The target is a Roadblock/LAMTOR2 domain-containing protein from Myxococcota.

Target sequence: MFAETLKKVCDNVDGGLGAIVMGLDGIAVETYTRQADRVDINTVAMEFSFILSQVRKASDTLKIGAFEELTVKAERLVLCARMLSPQYFLAVALAPEGNFGKCRYLMRLATPALTAQL

Starting minibinder sequence: HPPPSLPLYIDLRDSPESFRKVFRKFLDKHKENGNDEEDPEAIEEAREILIEVFPSLVDLFDRV

Modelled complex:
């Protein structure tokens, strides 16, 4: 169920490299990899989970509610992350030219199905 | 259907501008959510946290 949803999101966006559902504790729930040579999605997401925890800590400090998504564009990779719950997030890695706008849309549409399984 | 979210975007090729935009969104949302718009200790704490996020992101993405 997770695997089907991750594959669907990742395969239907130009530049999709991999997708993962992971806890903020850095433990993966499910991983889908399209191009393992391009990105180690497990390692990237695990290190990113700490950064998401810090962003949430800042939002808690300012009492601004939960942020839901963070997109990071870098020279060799785009990472789109979306919170599924206070404890879990979905991340999709894209090539630098990837359509991260469509990626964000597909991730938003996928959220109810993923949340229901958690 | 209005999103209650705070969408964040960081372009590491323009880190100083991305930081200013993210922090601005945090401050704007802080003002929207409460009557206590001036809490300098909380604002400074959030700034310190967010300042450290950007070098952490640079470190991570340099290795991919």
């Amino acid at each position: 169920m997770f695997a089907e949803t991750l594959k669907k999101v990742c395969d239907n966006v130009d530049g999709g490299l991999g997708a993962i559902v992971m806890g903020l504790d850095g433990i993966a729930v499910e991983t889908y990899t399209r191009q393992a040579d391009r990105v180690d999605i497990n390692t990237v997401a695990m290190e990113f989970s700490f950064i998401l925890s810090q962003v949430r800590k800042a939002s808690d400090t300012l009492k601004i509610g939960a942020f839901e998504e963070l997109t990071v564009k870098a020279e060799r990779l785009v990472l789109c992350a979306r919170m599924l719950s206070p404890q879990y997030f979905l991340a999709v890695a894209l090539a630098p030219e990837g359509n991260f706008g469509k990626c964000r849309y597909l991730m938003r549409l996928a959220t109810p199905a993923l949340t229901a399984q958690l | 259907h209005p999103p209650p979210s705070l969408p964040l975007y960081i372009d590491l090729r323009d880190s100083p501008e991305s930081f200013r935009k993210v922090f601005r969104k945090f401050l704007d949302k802080h003002k929207e959510n409460g009557n206590d718009e001036e809490d300098p200790e909380a604002i400074e704490e959030a700034r310190e946290i967010l300042i450290e996020v950007f070098p952490s992101l640079v470190d991570l993405f340099d290795r991919v």

All structures and binding outcomes here are computed predictions, not measurements.

## Candidate 1: P7I, N33A, A46V

Set against the starting design, this variant is predicted to be a stronger binder. In the binder's second helix, V46 keeps alanine's contacts with target A58 and L62 and adds T61. A33 gives up a hydrogen bond to the backbone of target K63. I7 still meets target E69, while neighboring binder L6 gains backbone hydrogen bonds to target A66, E68 and E69. Removing proline may help the strands pair, though no mutation is tested alone. All three enter the template, the design that later candidates build on and are compared with.

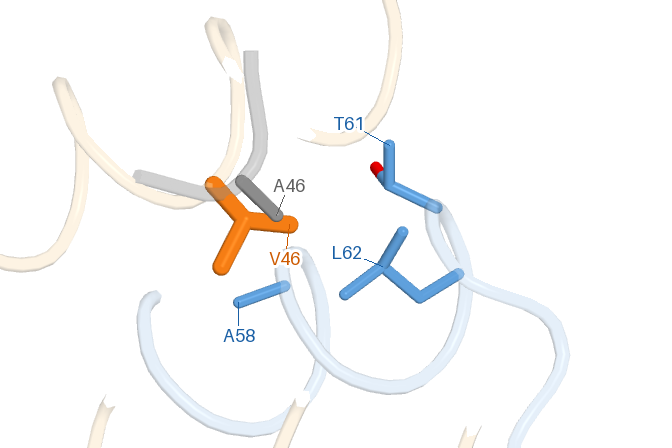
A46V beside target A58, T61 and L62, with the old side chain gray, the new one orange and target residues blue. Each close-up shows one of several predicted models, with close polar atoms joined by dashes; some don't hold up in repeat predictions, and the text doesn't count them.

## Candidate 2: I7T, F61L, V64I

Next to the template, this variant is predicted to bind worse. Binder F61 spans a hydrophobic patch of target F48, V72, A74, L77 and L79, of which the smaller leucine reaches only V72 and A74. That loss plausibly outweighs binder I64's new contacts with target V44 and R76. T7 still touches target E69. The template stays.

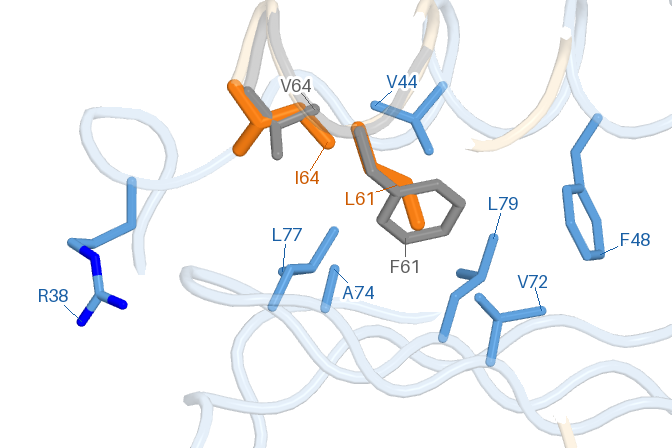
F61L and V64I with target R38, V44, F48, V72, A74, L77 and L79.

## Candidate 3: I7V, R13N, K29A

Put simply, these mutations are expected to leave the binder sticking about as tightly as before. V7 and A29 keep their predecessors' contacts with target E69 and I64, respectively. N13 removes a positive charge near target K73 but hardly reaches the surface. These positions seem tolerant, unless the effects cancel, and nothing is carried forward.

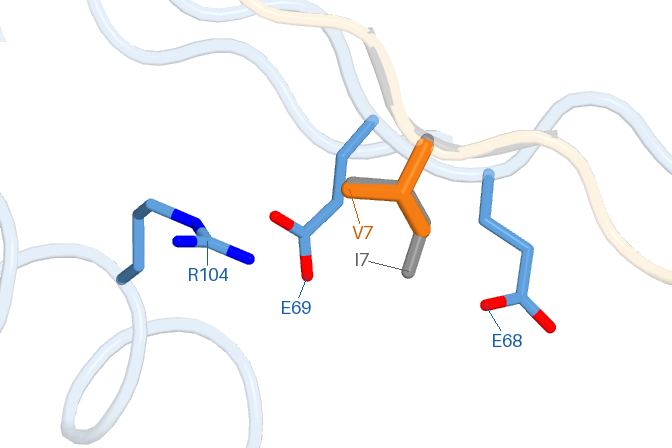
I7V with target E68, E69 and R104.

## Candidate 4: I7A, H30G, I49H

These mutations are expected to weaken the complex greatly. Binder H30 rests against target L62 and I64 and hydrogen-bonds to the L62 backbone; glycine loses nearly all of this and may loosen the first helix. H49 retains contact with target Q54, K57 and A58, even adding a hydrogen bond to Q54, and A7 still meets target E69. H30G is a plausible but unproven cause. The template stands.

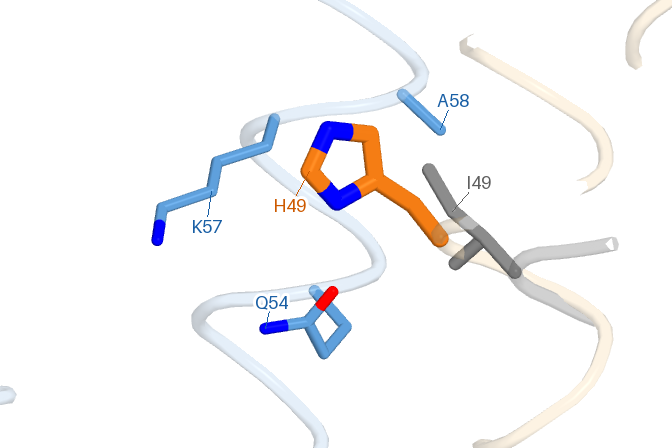
I49H with target Q54, K57 and A58.

## Candidate 5: I10F, L57F, R63K

This set seems to hurt predicted binding badly. F10 keeps its backbone bonds to the target strand, but its side chain trades target L70 for V72. F57 gains target L70 and loses F48, as does binder F61 in the case of F48. The added rings may crowd the hydrophobic center, while K63 forfeits arginine's salt bridge to target E47. None is kept.

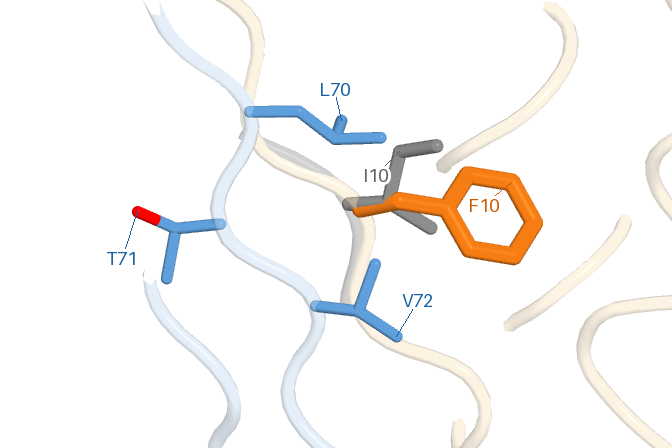
I10F with target L70, T71 and V72.

## Candidate 6: L12I, L60K, R63E

When these mutations are introduced, the modelled complex is much weaker. I12, just past the binder's strand, loses target V72. K60 forms a salt bridge with target E47 but gives up leucine's contact with F48. E63 loses its own bridge to that glutamate, which it would now tend to repel. The replacement bridge apparently cannot offset these losses, and the template remains.

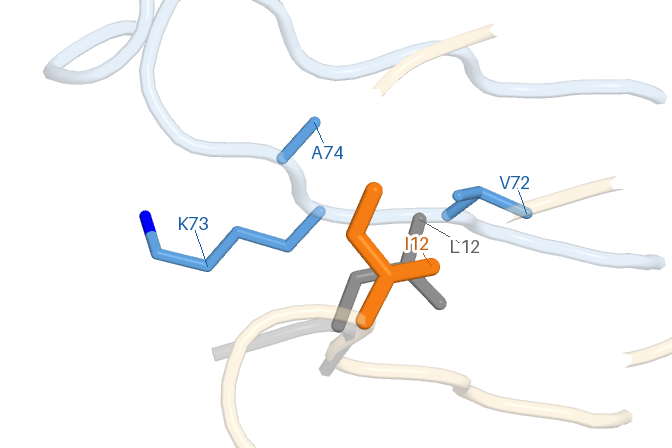
L12I with target V72, K73 and A74.

## Candidate 7: S5L, L8N, V46Y

Set against the template, this variant is predicted to be a far weaker binder, with no reliable bound arrangement. In the template, S5 touches target E68, L8 pairs its backbone with target E69 and T71, and V46 sits against target A58, T61 and L62. Asparagine may suit the strand poorly, or tyrosine may be too bulky. All three are dropped.

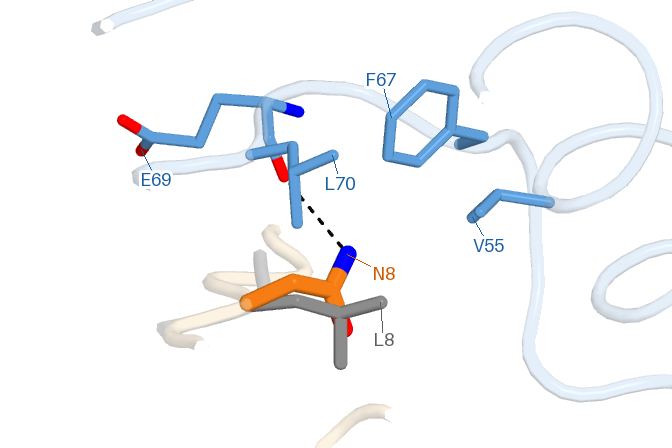
L8N with target V55, F67, E69 and L70.

## Candidate 8: S5I

Next to the template, this variant is predicted to bind better. Isoleucine touches target E68, just as serine does, while contact with target I64 shifts from binder L6 and H30 to P4. The contacts alone hardly explain the gain, but isoleucine's branched side chain favors extended backbones and may steady the start of the strand. S5I joins the template.

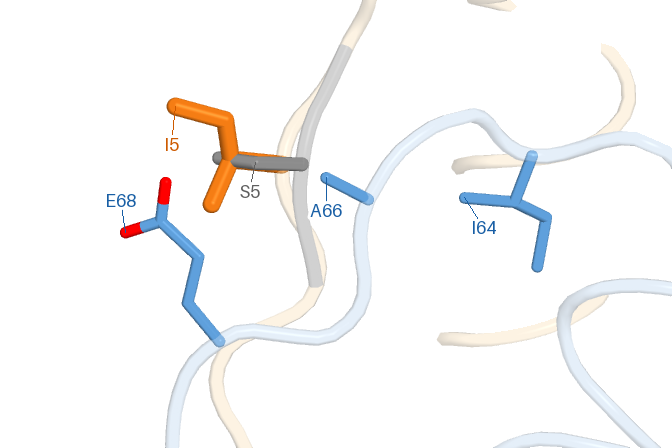
S5I with target I64, A66 and E68.

## Candidate 9: P16E

Put simply, P16E is expected to leave the binder sticking much as before. Neither proline nor glutamate at this first-helix position makes lasting contact with the target, which probably explains the indifference. The template keeps proline.

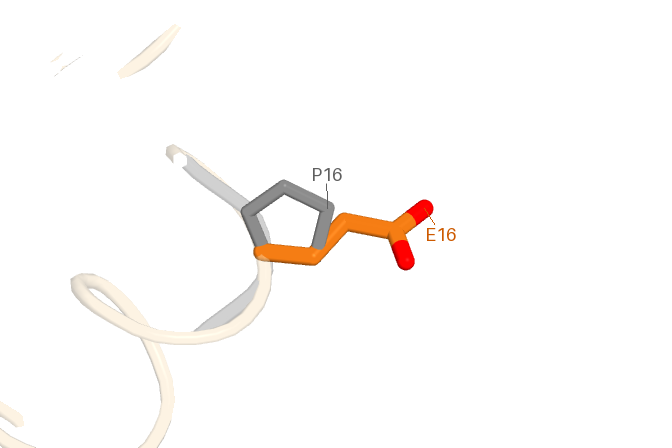
P16E, with no target residue near enough to draw.

## Candidate 10: V53A

V53A is expected to weaken the complex sharply. Both side chains touch target Q54, so local contacts do not explain the result. Farther away, binder P4 loses its backbone bond to target A66, and R13 loses contact with target K73. Valine's bulk may help hold the second helix and the strand in position, so it stays.

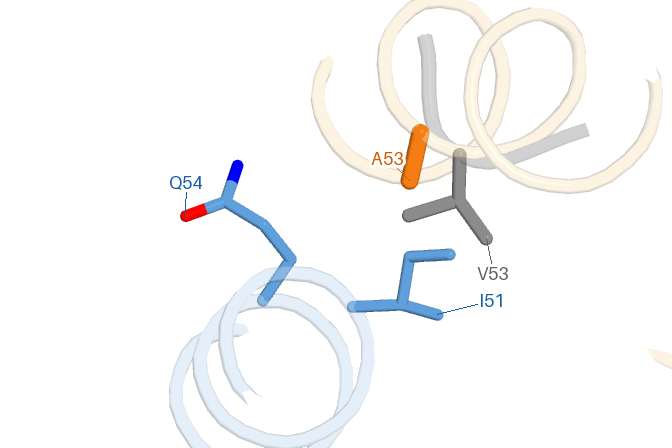
V53A with target I51 and Q54.

## Candidate 11: L6K

L6K seems to do major harm to predicted binding. Leucine lies against target F67 and makes backbone bonds to A66 and E68. Lysine instead touches target E68 and bonds to the E69 backbone, while binder I5 takes over F67 and P4 loses its contacts. The strand appears to slip, perhaps to keep a charge out of a hydrophobic site. Leucine is retained.

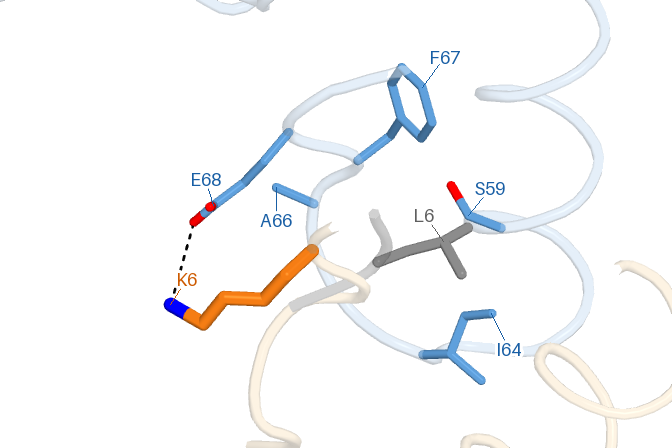
L6K with target S59, I64, A66, F67 and E68.

## Candidate 12: Y9L, F26P, L57I

With these mutations, the predicted complex is far weaker and has no dependable structure. Each alters a broad contact: Y9 with target T71, K73 and F100; F26 with target A58, S59, L62 and I64; and L57 with target F48, I51 and V72. Proline could also break the first helix, though the effects cannot be separated. The template is unchanged.

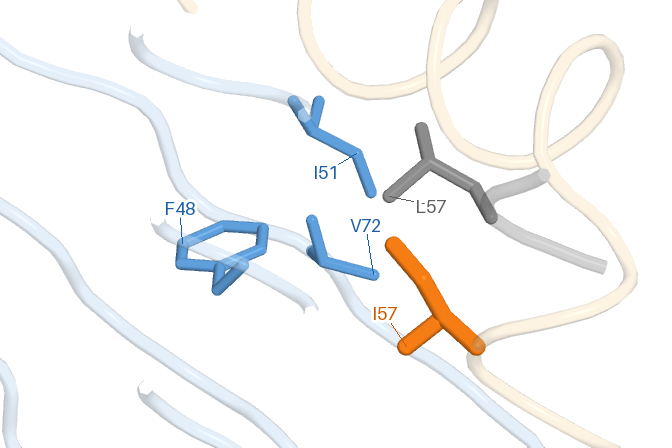
L57I with target F48, I51 and V72.

## Candidate 13: P4F, L6F, I49A

Compared with the template, this variant is modelled as a much weaker binder that cannot be placed with confidence. Binder P4 and L6 normally fit against target I64 and F67, where phenylalanines may be too large. Alanine would also cover less of target Q54, K57 and A58 than I49 does. None is adopted.

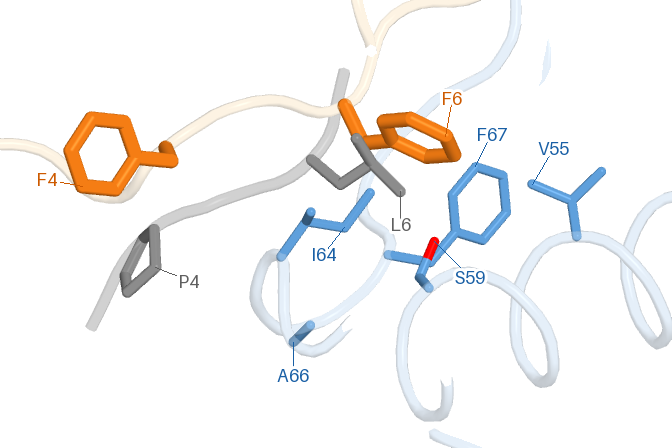
L6F and P4F with target V55, S59, I64, A66 and F67.

## Candidate 14: P3L

Next to the template, this variant is predicted to bind worse. Proline, in the binder's N-terminal loop, has no stable target contact, whereas leucine reaches target G65. An added contact does not explain a decline; perhaps proline's rigidity helps order the approach to the strand. P3 stays.

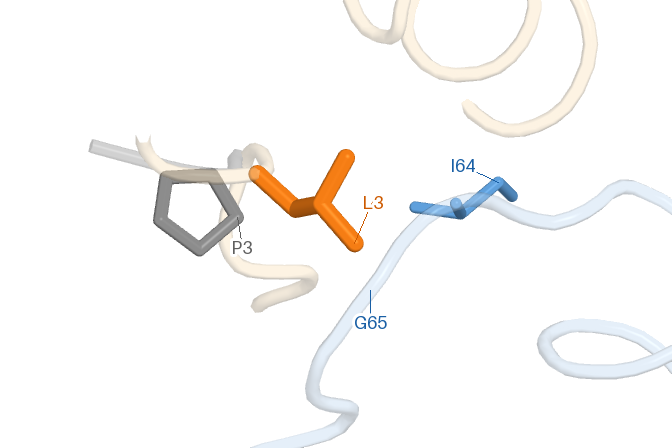
P3L with target I64 and G65.

## Candidate 15: I5T, I10V, L27V

Put simply, these mutations are expected to make the binder stick far less tightly, and no trustworthy complex emerges. Threonine makes the position beside target E68 more polar, and valine shortens the side chain meeting target L70. Binder L27 has no regular target contact, so its replacement might act through the fold. The cause is unresolved, and the template holds.

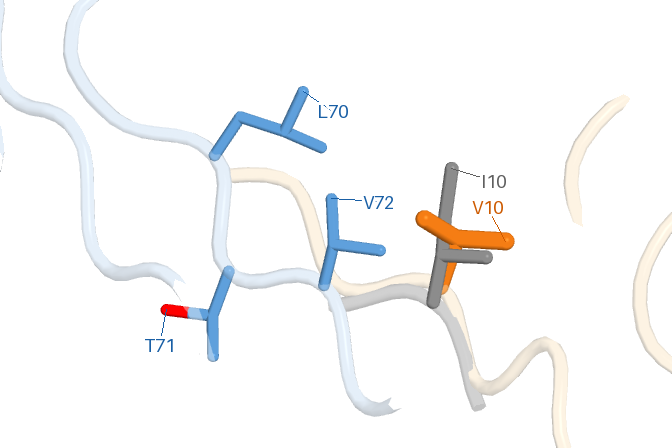
I10V with target L70, T71 and V72.

## Candidate 16: I10N

I10N is expected to weaken the complex severely, leaving no credible binding arrangement. Isoleucine rests against target L70 while its backbone bonds to T71 and K73. Polar asparagine probably suits neither that hydrophobic neighbor nor the strand. Phenylalanine and valine also fare poorly here, though only alongside other mutations. Isoleucine remains.

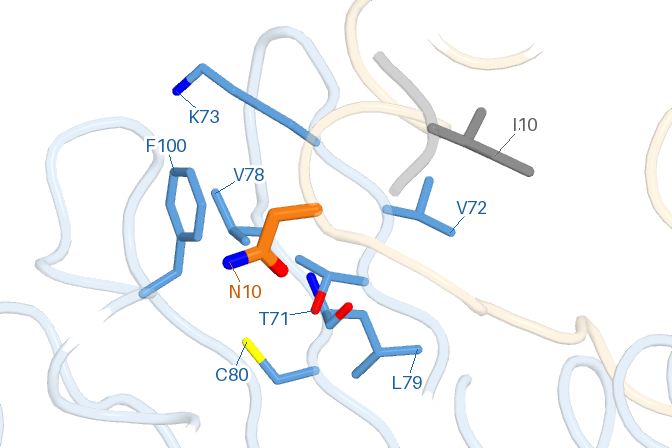
I10N laid onto the earlier design's pose, with target T71, V72, K73, V78, L79, C80 and F100.

## What this target wants

The best design is candidate 8, carrying S5I, P7I, N33A and A46V, and it is predicted to bind far better than the starting design.

Final sequence: HPPPILILYIDLRDSPESFRKVFRKFLDKHKEAGNDEEDPEAIEEVREILIEVFPSLVDLFDRV

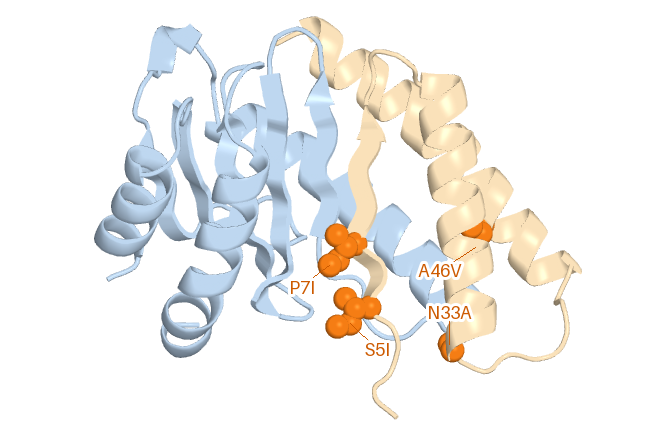
The final complex, with the target pale blue, the binder pale orange and side chains that differ from the start as orange spheres.

The predictions favor a binder strand whose backbone pairs with the target from A66 to K73. Single mutations support isoleucine at binder positions 5 and 10, leucine at 6, proline at 3 and valine at 53.

Combined mutations suggest, less firmly, a branched hydrophobic residue at binder position 7 and helices that cover the target's nonpolar surface. Binder F26, H30 and V46 surround target L62, while binder L57, L60 and F61 cover target F48 and its neighbors. Binder R63 supplies a positive partner for target E47.

The predictions argue against charged or polar residues at binder positions 6 and 10, and against shrinking V53. Extra aromatic bulk at fitted sites, trimming F61 and placing proline or glycine within the first helix also look unfavorable, while binder position 16 appears tolerant.